Biochemist: The target is a putative pterin-4-alpha-carbinolamine dehydratase from Cyanophyceae, and the binder is a nanobody.

Target sequence: MSELLSEASIKEKISSLTDWDKIGTSLRRTKKLENFVEAIAFVNKLVEPAEVANHHPDISISYNKVTINLTTHDAGGLTQKDFDLAKVISQIE

Starting nanobody: EVQLVESGGGLVQTGDSLRLSCAASGSLSDDLGMAWFRQAPGKQRELVARVQNAEPPSYADFAKVRFTISRDTAKQTVYLQMSSLRPEDTAVYYCAVFLSEVLYWGQGTQVTVSS

Predicted starting complex, target first:
Amino acid sequence: MSELLSEASIKEKISSLTDWDKIGTSLRRTKKLENFVEAIAFVNKLVEPAEVANHHPDISISYNKVTINLTTHDAGGLTQKDFDLAKVISQIE
Amino acid sequence: EVQLVESGGGLVQTGDSLRLSCAASGSLSDDLGMAWFRQAPGKQRELVARVQNAEPPSYADFAKVRFTISRDTAKQTVYLQMSSLRPEDTAVYYCAVFLSEVLYWGQGTQVTVSS
């Protein structure tokens, strides 16, 4: 069940979500790691929550920087799935 | 708050079958995803199977033919039926649930397959 969130709901939810920016219809976070090894280790920690949630971020890696984008493509924007997964990802070191 | 308890593991021989159960305490919705993972000694934990709502289950390649995930929503229980077990299936099997903003894990159940 993927329902687009209203602008009011998005504004409320984003206020409790540090380190993420709303970029168009997506949530974006960039995390800088110590080096490439740590960047890969961080990306590997995203696998389990994404698989259990059946919701998968777009991930890019540039040396020691990992950029994570979340959106619900079927809904054409942000849904509760995006915020739920973003919250879990925020807790991963 | 949800607690997950896995059961059904044990020592079996190559070719045997086992049925793992994961019982959830607390109230769960029919919409949540439930999954089985496994972790062999010295290896990273890996997805085995996942089920969500009425969608068809999803399986890792090694599990597609030999394992079946199912759910009894009335009992708030997810099962993993494993057949044709091999020594390389030896691992601790964990069940996991993503509910709201939290990823919940069970304590794991040991499956050991002897040759």

Where is the site?

Structural biologist: It spans two helical stretches of the target, one carrying E48, P49, E51, V52 and A53, the other K81, D84, L85, K87 and V88, plus N54 in a loop. Nonpolar side chains lie among charged ones. The starting nanobody meets them with CDR2, CDR3 and framework residues F37, R45, L47 and W105, numbered sequentially along the chain. All structures and outcomes here come from computational prediction, not from measurement.

Biochemist: Each variant is compared with the template, the best design so far. What does R50K do in the nanobody's CDR2?

Structural biologist: Predicted binding is reduced. R50 forms a salt bridge with the target's E51, hydrogen-bonds to that residue's backbone and to N54, and lies against V52. The lysine variant has no reliable pose. Lysine keeps the charge, but probably cannot reproduce the hydrogen bonding of arginine's broad guanidinium group.

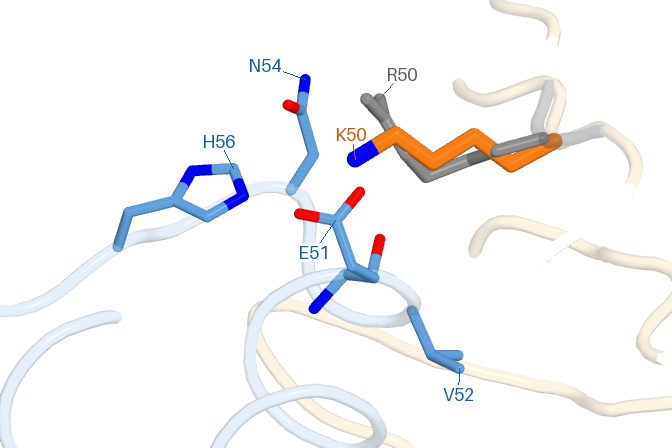
R50K laid onto the template's pose near target E51, V52 and N54, with the old side chain gray, the new one orange and target residues blue. Dashes in these pictures mark polar contacts in a single prediction; the discussion ignores those that don't recur across predictions.

Biochemist: What about E55I in CDR2 together with F98R in CDR3?

Structural biologist: The modelled interaction gets weaker. In the template, E55 hydrogen-bonds to the target's N54, while F98 rests on its V52, A53, D84, L85 and V88. The variant cannot be placed with confidence. Losing a hydrogen bond and putting a charge on a largely nonpolar patch could both hurt.

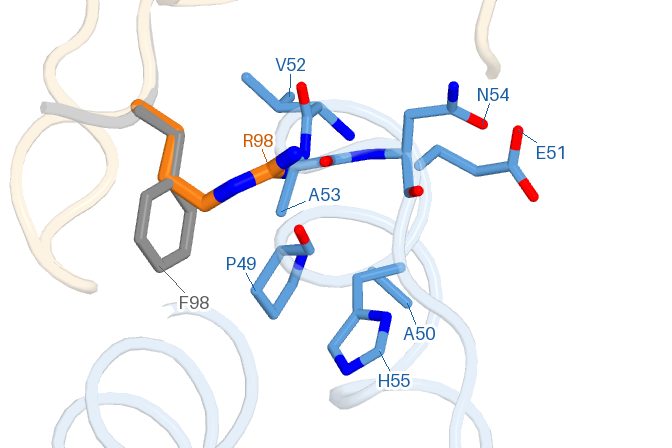
F98R superimposed on the template's pose, near target P49, V52 and A53.

Biochemist: And L103Q, in CDR3?

Structural biologist: Predicted affinity decreases. L103 covers the target's P49 and V52, and with glutamine the pose becomes uncertain. A polar amide is presumably a poor partner for those hydrocarbon side chains.

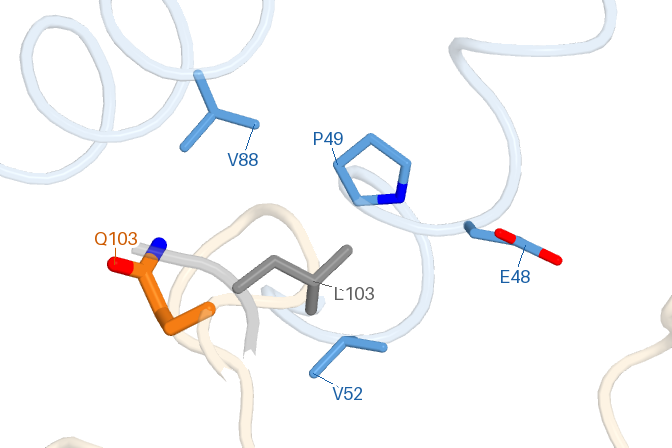
L103Q overlaid on the template's pose, with target E48, P49, V52 and V88.

Biochemist: Suppose G33A in CDR1 is combined with F98I.

Structural biologist: The modelled interface improves, and this becomes the template. G33 only grazes the target's V52, whereas alanine's methyl group packs against it. I98 sits on the target's P49 and V52, a narrower footprint than phenylalanine's. Nearby, the nanobody's R50 trades its bonds to target E51 and N54 for a hydrogen bond to the V52 backbone. A snugger fit around that valine may explain the gain, but neither substitution can be credited alone.

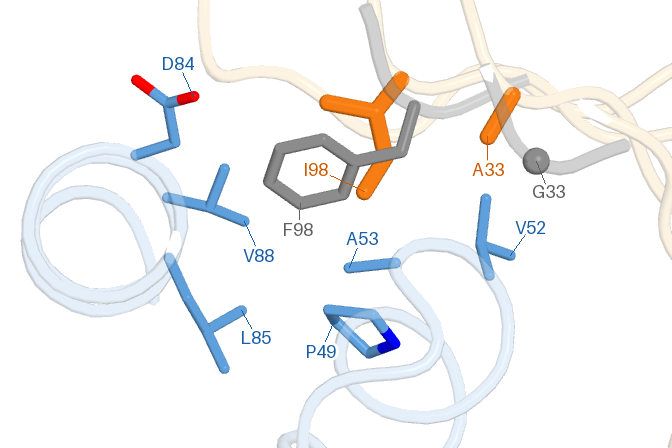
F98I and G33A, with target P49, V52, A53, D84, L85 and V88.

Biochemist: On that template, how does R50L fare?

Structural biologist: Predicted binding is sharply reduced, and no dependable pose emerges. Here R50 hydrogen-bonds to the backbone of the target's V52 and leans on N54. Leucine's side chain cannot donate a hydrogen bond, so nonpolar bulk seems to be no replacement.

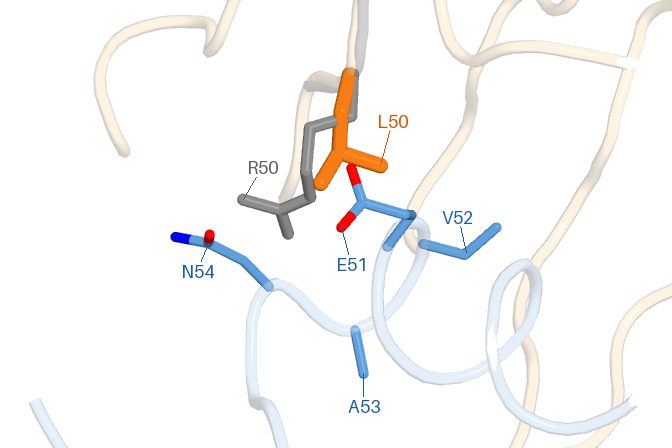
R50L placed on the template's pose, beside target E51, V52, A53 and N54.

Biochemist: What happens with A35L in CDR1 plus E101D in CDR3?

Structural biologist: The modelled interface deteriorates badly. A35 touches the target's V52 and E101 lies along its K87, but the variant's placement is unresolved. Leucine may crowd the valine, while aspartate keeps the negative charge on a shorter arm. Either could be responsible.

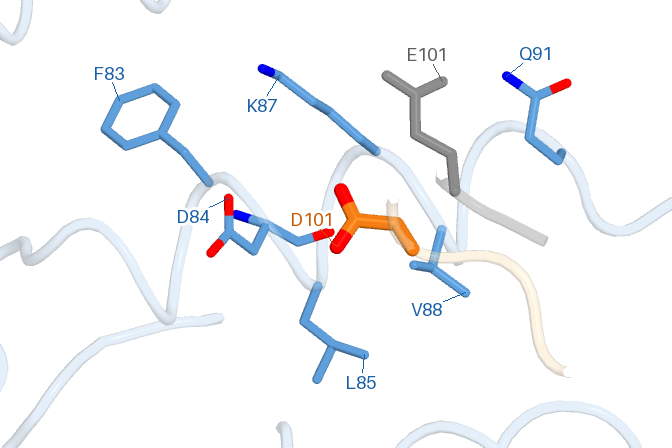
E101D set onto the template's pose, near target D84, K87 and V88.

Biochemist: And E101V by itself?

Structural biologist: Predicted binding is essentially unchanged, so the template keeps E101. Valine retains the contact with the target's K87 and adds V88 and Q91. The glutamate appears dispensable, yet the extra packing brings no clear benefit.

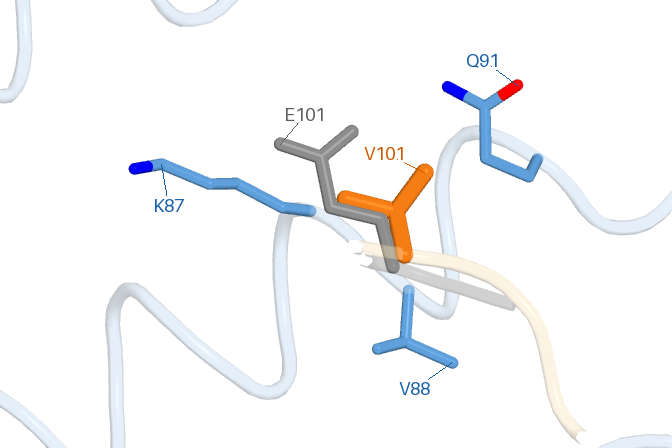
E101V with target K87, V88 and Q91.

Biochemist: What does L103S do?

Structural biologist: Predicted affinity decreases steeply. In this template L103 rests against the target's E48 and P49, and the serine variant has no trustworthy pose. Serine is small and polar, so it probably leaves that surface uncovered.

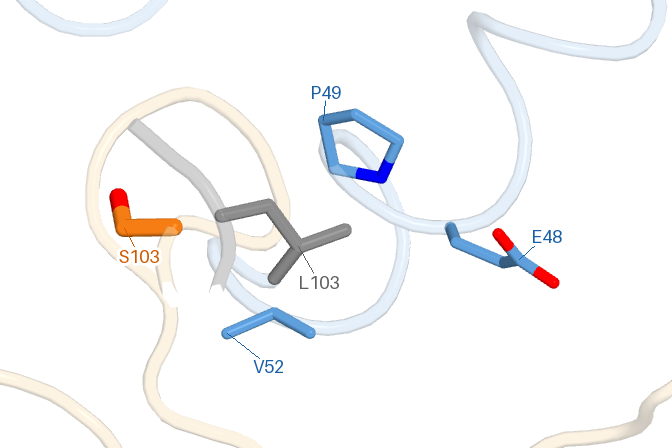
L103S overlaid on the template's pose, near target E48, P49 and V52.

Biochemist: And R50K together with L103S?

Structural biologist: The predicted effect is strongly negative, again without a settled pose. The pair alters both R50's hydrogen bond to the target's V52 backbone and L103's packing on its E48 and P49. L103S alone already causes a large predicted loss, so lysine's share is unclear.

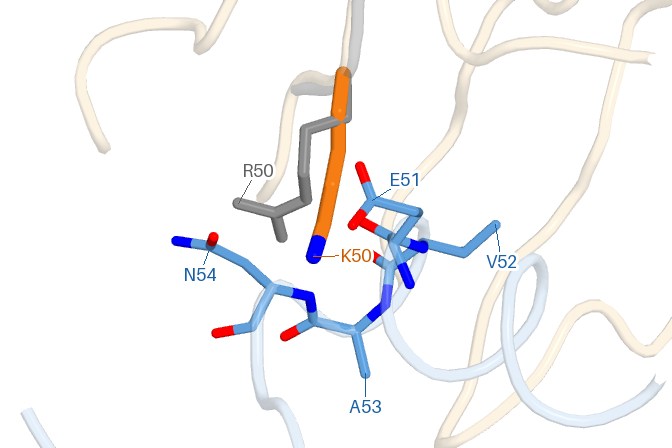
R50K superimposed on the template's pose, with target E51, V52, A53 and N54.

Biochemist: How about an aromatic side chain, L103F?

Structural biologist: The modelled interaction gets much weaker. Leucine's fit against the target's E48 and P49 gives way to an uncertain pose. Phenylalanine is hydrophobic too, which suggests that shape also matters: a large, flat ring may not fit where a branched chain does.

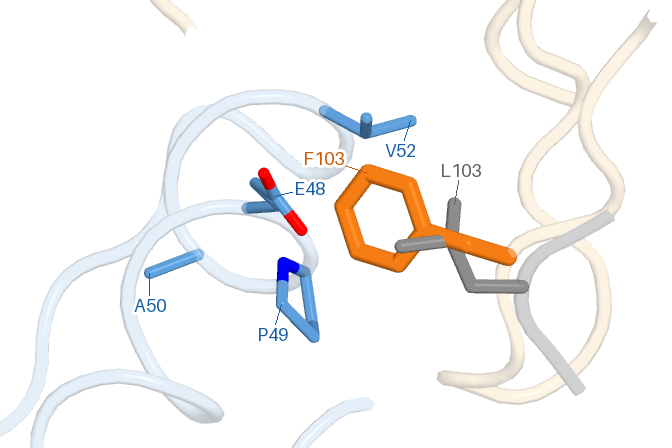
L103F laid onto the template's pose, near target E48, P49 and V52.

Biochemist: What comes of E55T with I98D?

Structural biologist: Predicted binding is greatly reduced, with no convincing placement. E55 now only brushes the target's M1, whereas I98 packs on its P49 and V52. Burying a carboxylate against those nonpolar residues is the likelier problem, though the pair does not isolate it.

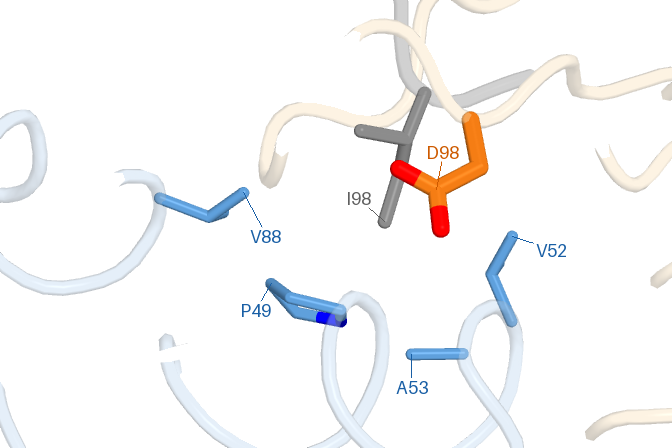
I98D placed on the template's pose, with target P49, V52, A53 and V88.

Biochemist: And reversing a charge with R50E?

Structural biologist: Predicted affinity decreases markedly, and the pose is left in doubt. Glutamate cannot donate arginine's hydrogen bond to the target's V52 backbone, and it may be repelled by the target's E51. Taken with lysine and leucine, this suggests a need for the guanidinium group itself.

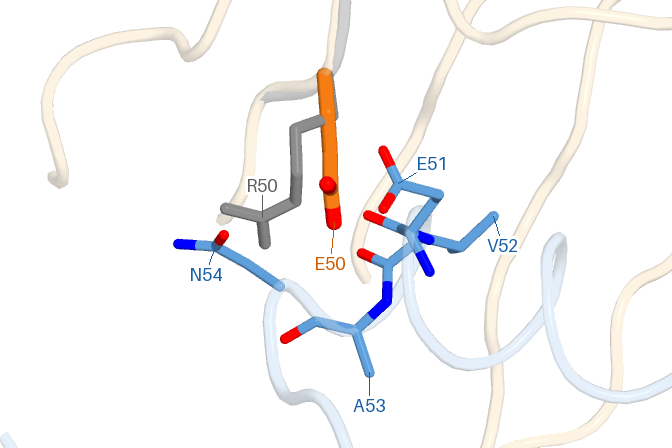
R50E overlaid on the template's pose, beside target E51, V52, A53 and N54.

Biochemist: What about A35P paired with L103S?

Structural biologist: The modelled interface deteriorates severely. The template has A35 on the target's V52 and L103 on its E48 and P49, while the variant has no reliable arrangement. Proline could distort the nanobody's strand, but L103S is damaging enough alone that its role cannot be judged.

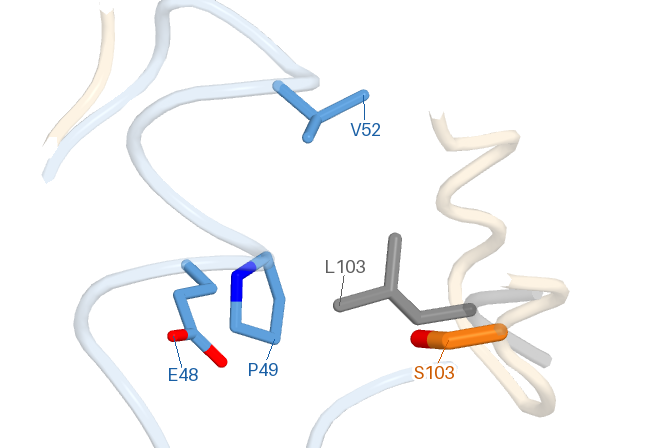
L103S set onto the template's pose, with target E48, P49 and V52.

Biochemist: What does S58K do in CDR2?

Structural biologist: Predicted affinity increases, and K58 joins the template. Serine scarcely reaches the target's N54, while the longer lysine hydrogen-bonds to it. That reach to an exposed polar residue plausibly accounts for the gain.

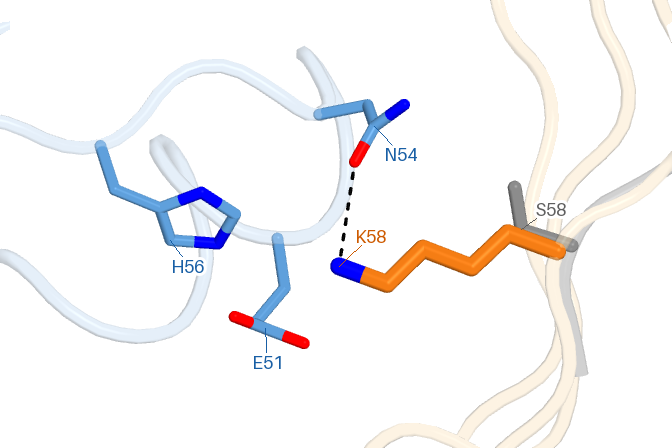
S58K with target E51, N54 and H56.

Biochemist: And L103G?

Structural biologist: The modelled interaction gets far weaker, with no well-defined pose. Glycine removes the side chain that meets the target's E48 and P49. Glutamine, serine and phenylalanine also fare worse than leucine, so the position seems to need both nonpolar character and the right size.

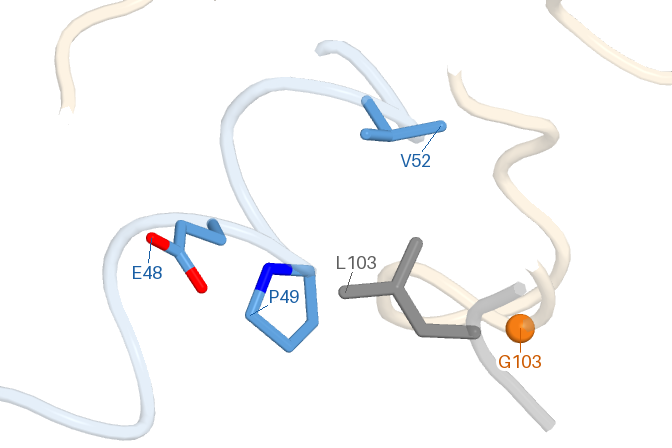
L103G superimposed on the template's pose, near target E48, P49 and V52.

Biochemist: How does E101G fare?

Structural biologist: Predicted binding is greatly improved, making this the template. Glutamate's contact with the target's K87 is replaced by a hydrogen bond from the G101 backbone to the target's D84, and the pose shifts. The nanobody's R50 leaves the target's V52 backbone, regaining its salt bridge and backbone hydrogen bond with E51 and its hydrogen bond to N54. Meanwhile, its A33 comes off target V52, and its F37 off target E51. Since valine also removes the charge without helping, glycine's small size or flexibility probably lets the loop settle against the helix.

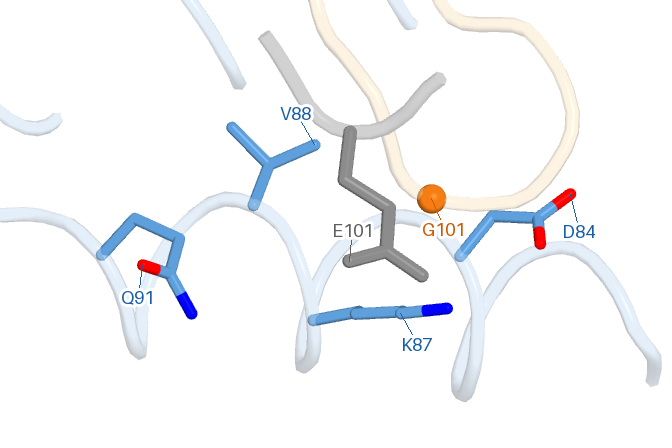
E101G with target D84, K87, V88 and Q91.

Biochemist: What about V97A in CDR3?

Structural biologist: The predicted effect is negative. Both valine and alanine have only marginal contact with the target's V52, so direct packing does not explain it. The nanobody's A35 gains contact with that valine, but its R50 exchanges the bonds to target E51 and N54 for hydrogen bonds to the V52 and A53 backbone. V97 may support the loop's shape and influence the interface indirectly.

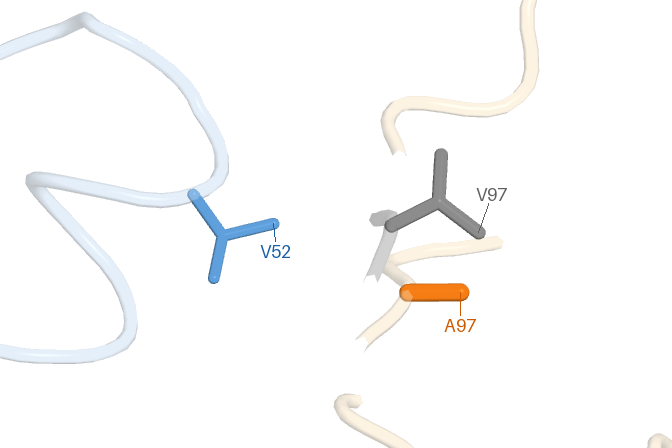
V97A beside target V52.

Biochemist: And G101Y?

Structural biologist: Predicted affinity decreases. Tyrosine spreads over the target's D84, K87 and V88, but the backbone hydrogen bond to D84 disappears. The nanobody's A33 and F37 regain packing, and R50 returns to the target's V52 backbone. However, the salt bridges from R45 to target E48 and from R50 to target E51 are lost. The ring seems to prevent the seating that glycine allows.

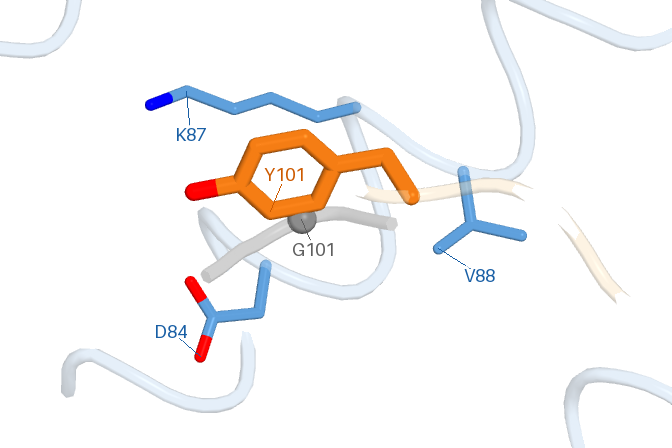
G101Y with target D84, K87 and V88.

Biochemist: Which design is best overall?

Structural biologist: The one carrying G33A, S58K, F98I and E101G. Its predicted binding is greatly improved over the start, and its interface is modelled with confidence.

Final nanobody: EVQLVESGGGLVQTGDSLRLSCAASGSLSDDLAMAWFRQAPGKQRELVARVQNAEPPKYADFAKVRFTISRDTAKQTVYLQMSSLRPEDTAVYYCAVILSGVLYWGQGTQVTVSS

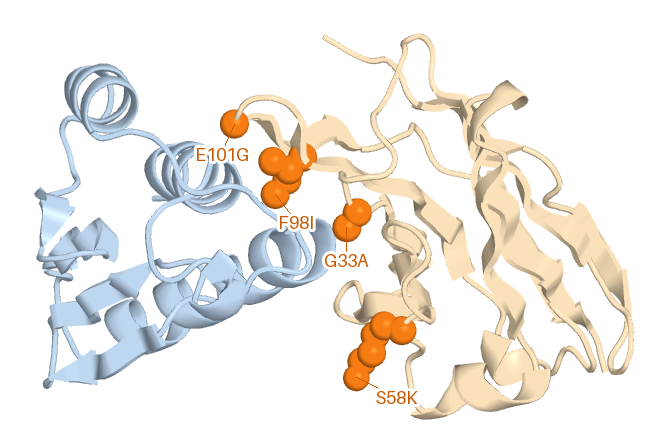
The final complex, with the target pale blue, the nanobody pale orange and side chains that differ from the start as orange spheres.

Biochemist: So what does this target want from a binder?

Structural biologist: The predictions favor a fitted nonpolar cover for the target's V52 and its neighbors. In the final model, the nanobody's F37, A96, I98 and L103 surround that valine. I98 also reaches the target's P49, A53 and V88, and L103 shares the contact with V88.

Around this core they favor well-placed polar groups. The nanobody's R50 engages target E51 and N54, and its Q52 also hydrogen-bonds to N54. Framework R45 pairs with target E48, on which the nanobody's W105 packs. Glycine is preferred at nanobody position 101, where the backbone can bond to target D84. Lysine at 58 helps when introduced, although its hydrogen bond is not evident in the final model.

The predictions argue against replacing the nanobody's R50, even with lysine, making 103 polar, tiny or aromatic, trimming V97, or adding bulk at 101. Charge at 98 and leucine or proline at 35 also look unfavorable, though they appear only alongside other substitutions.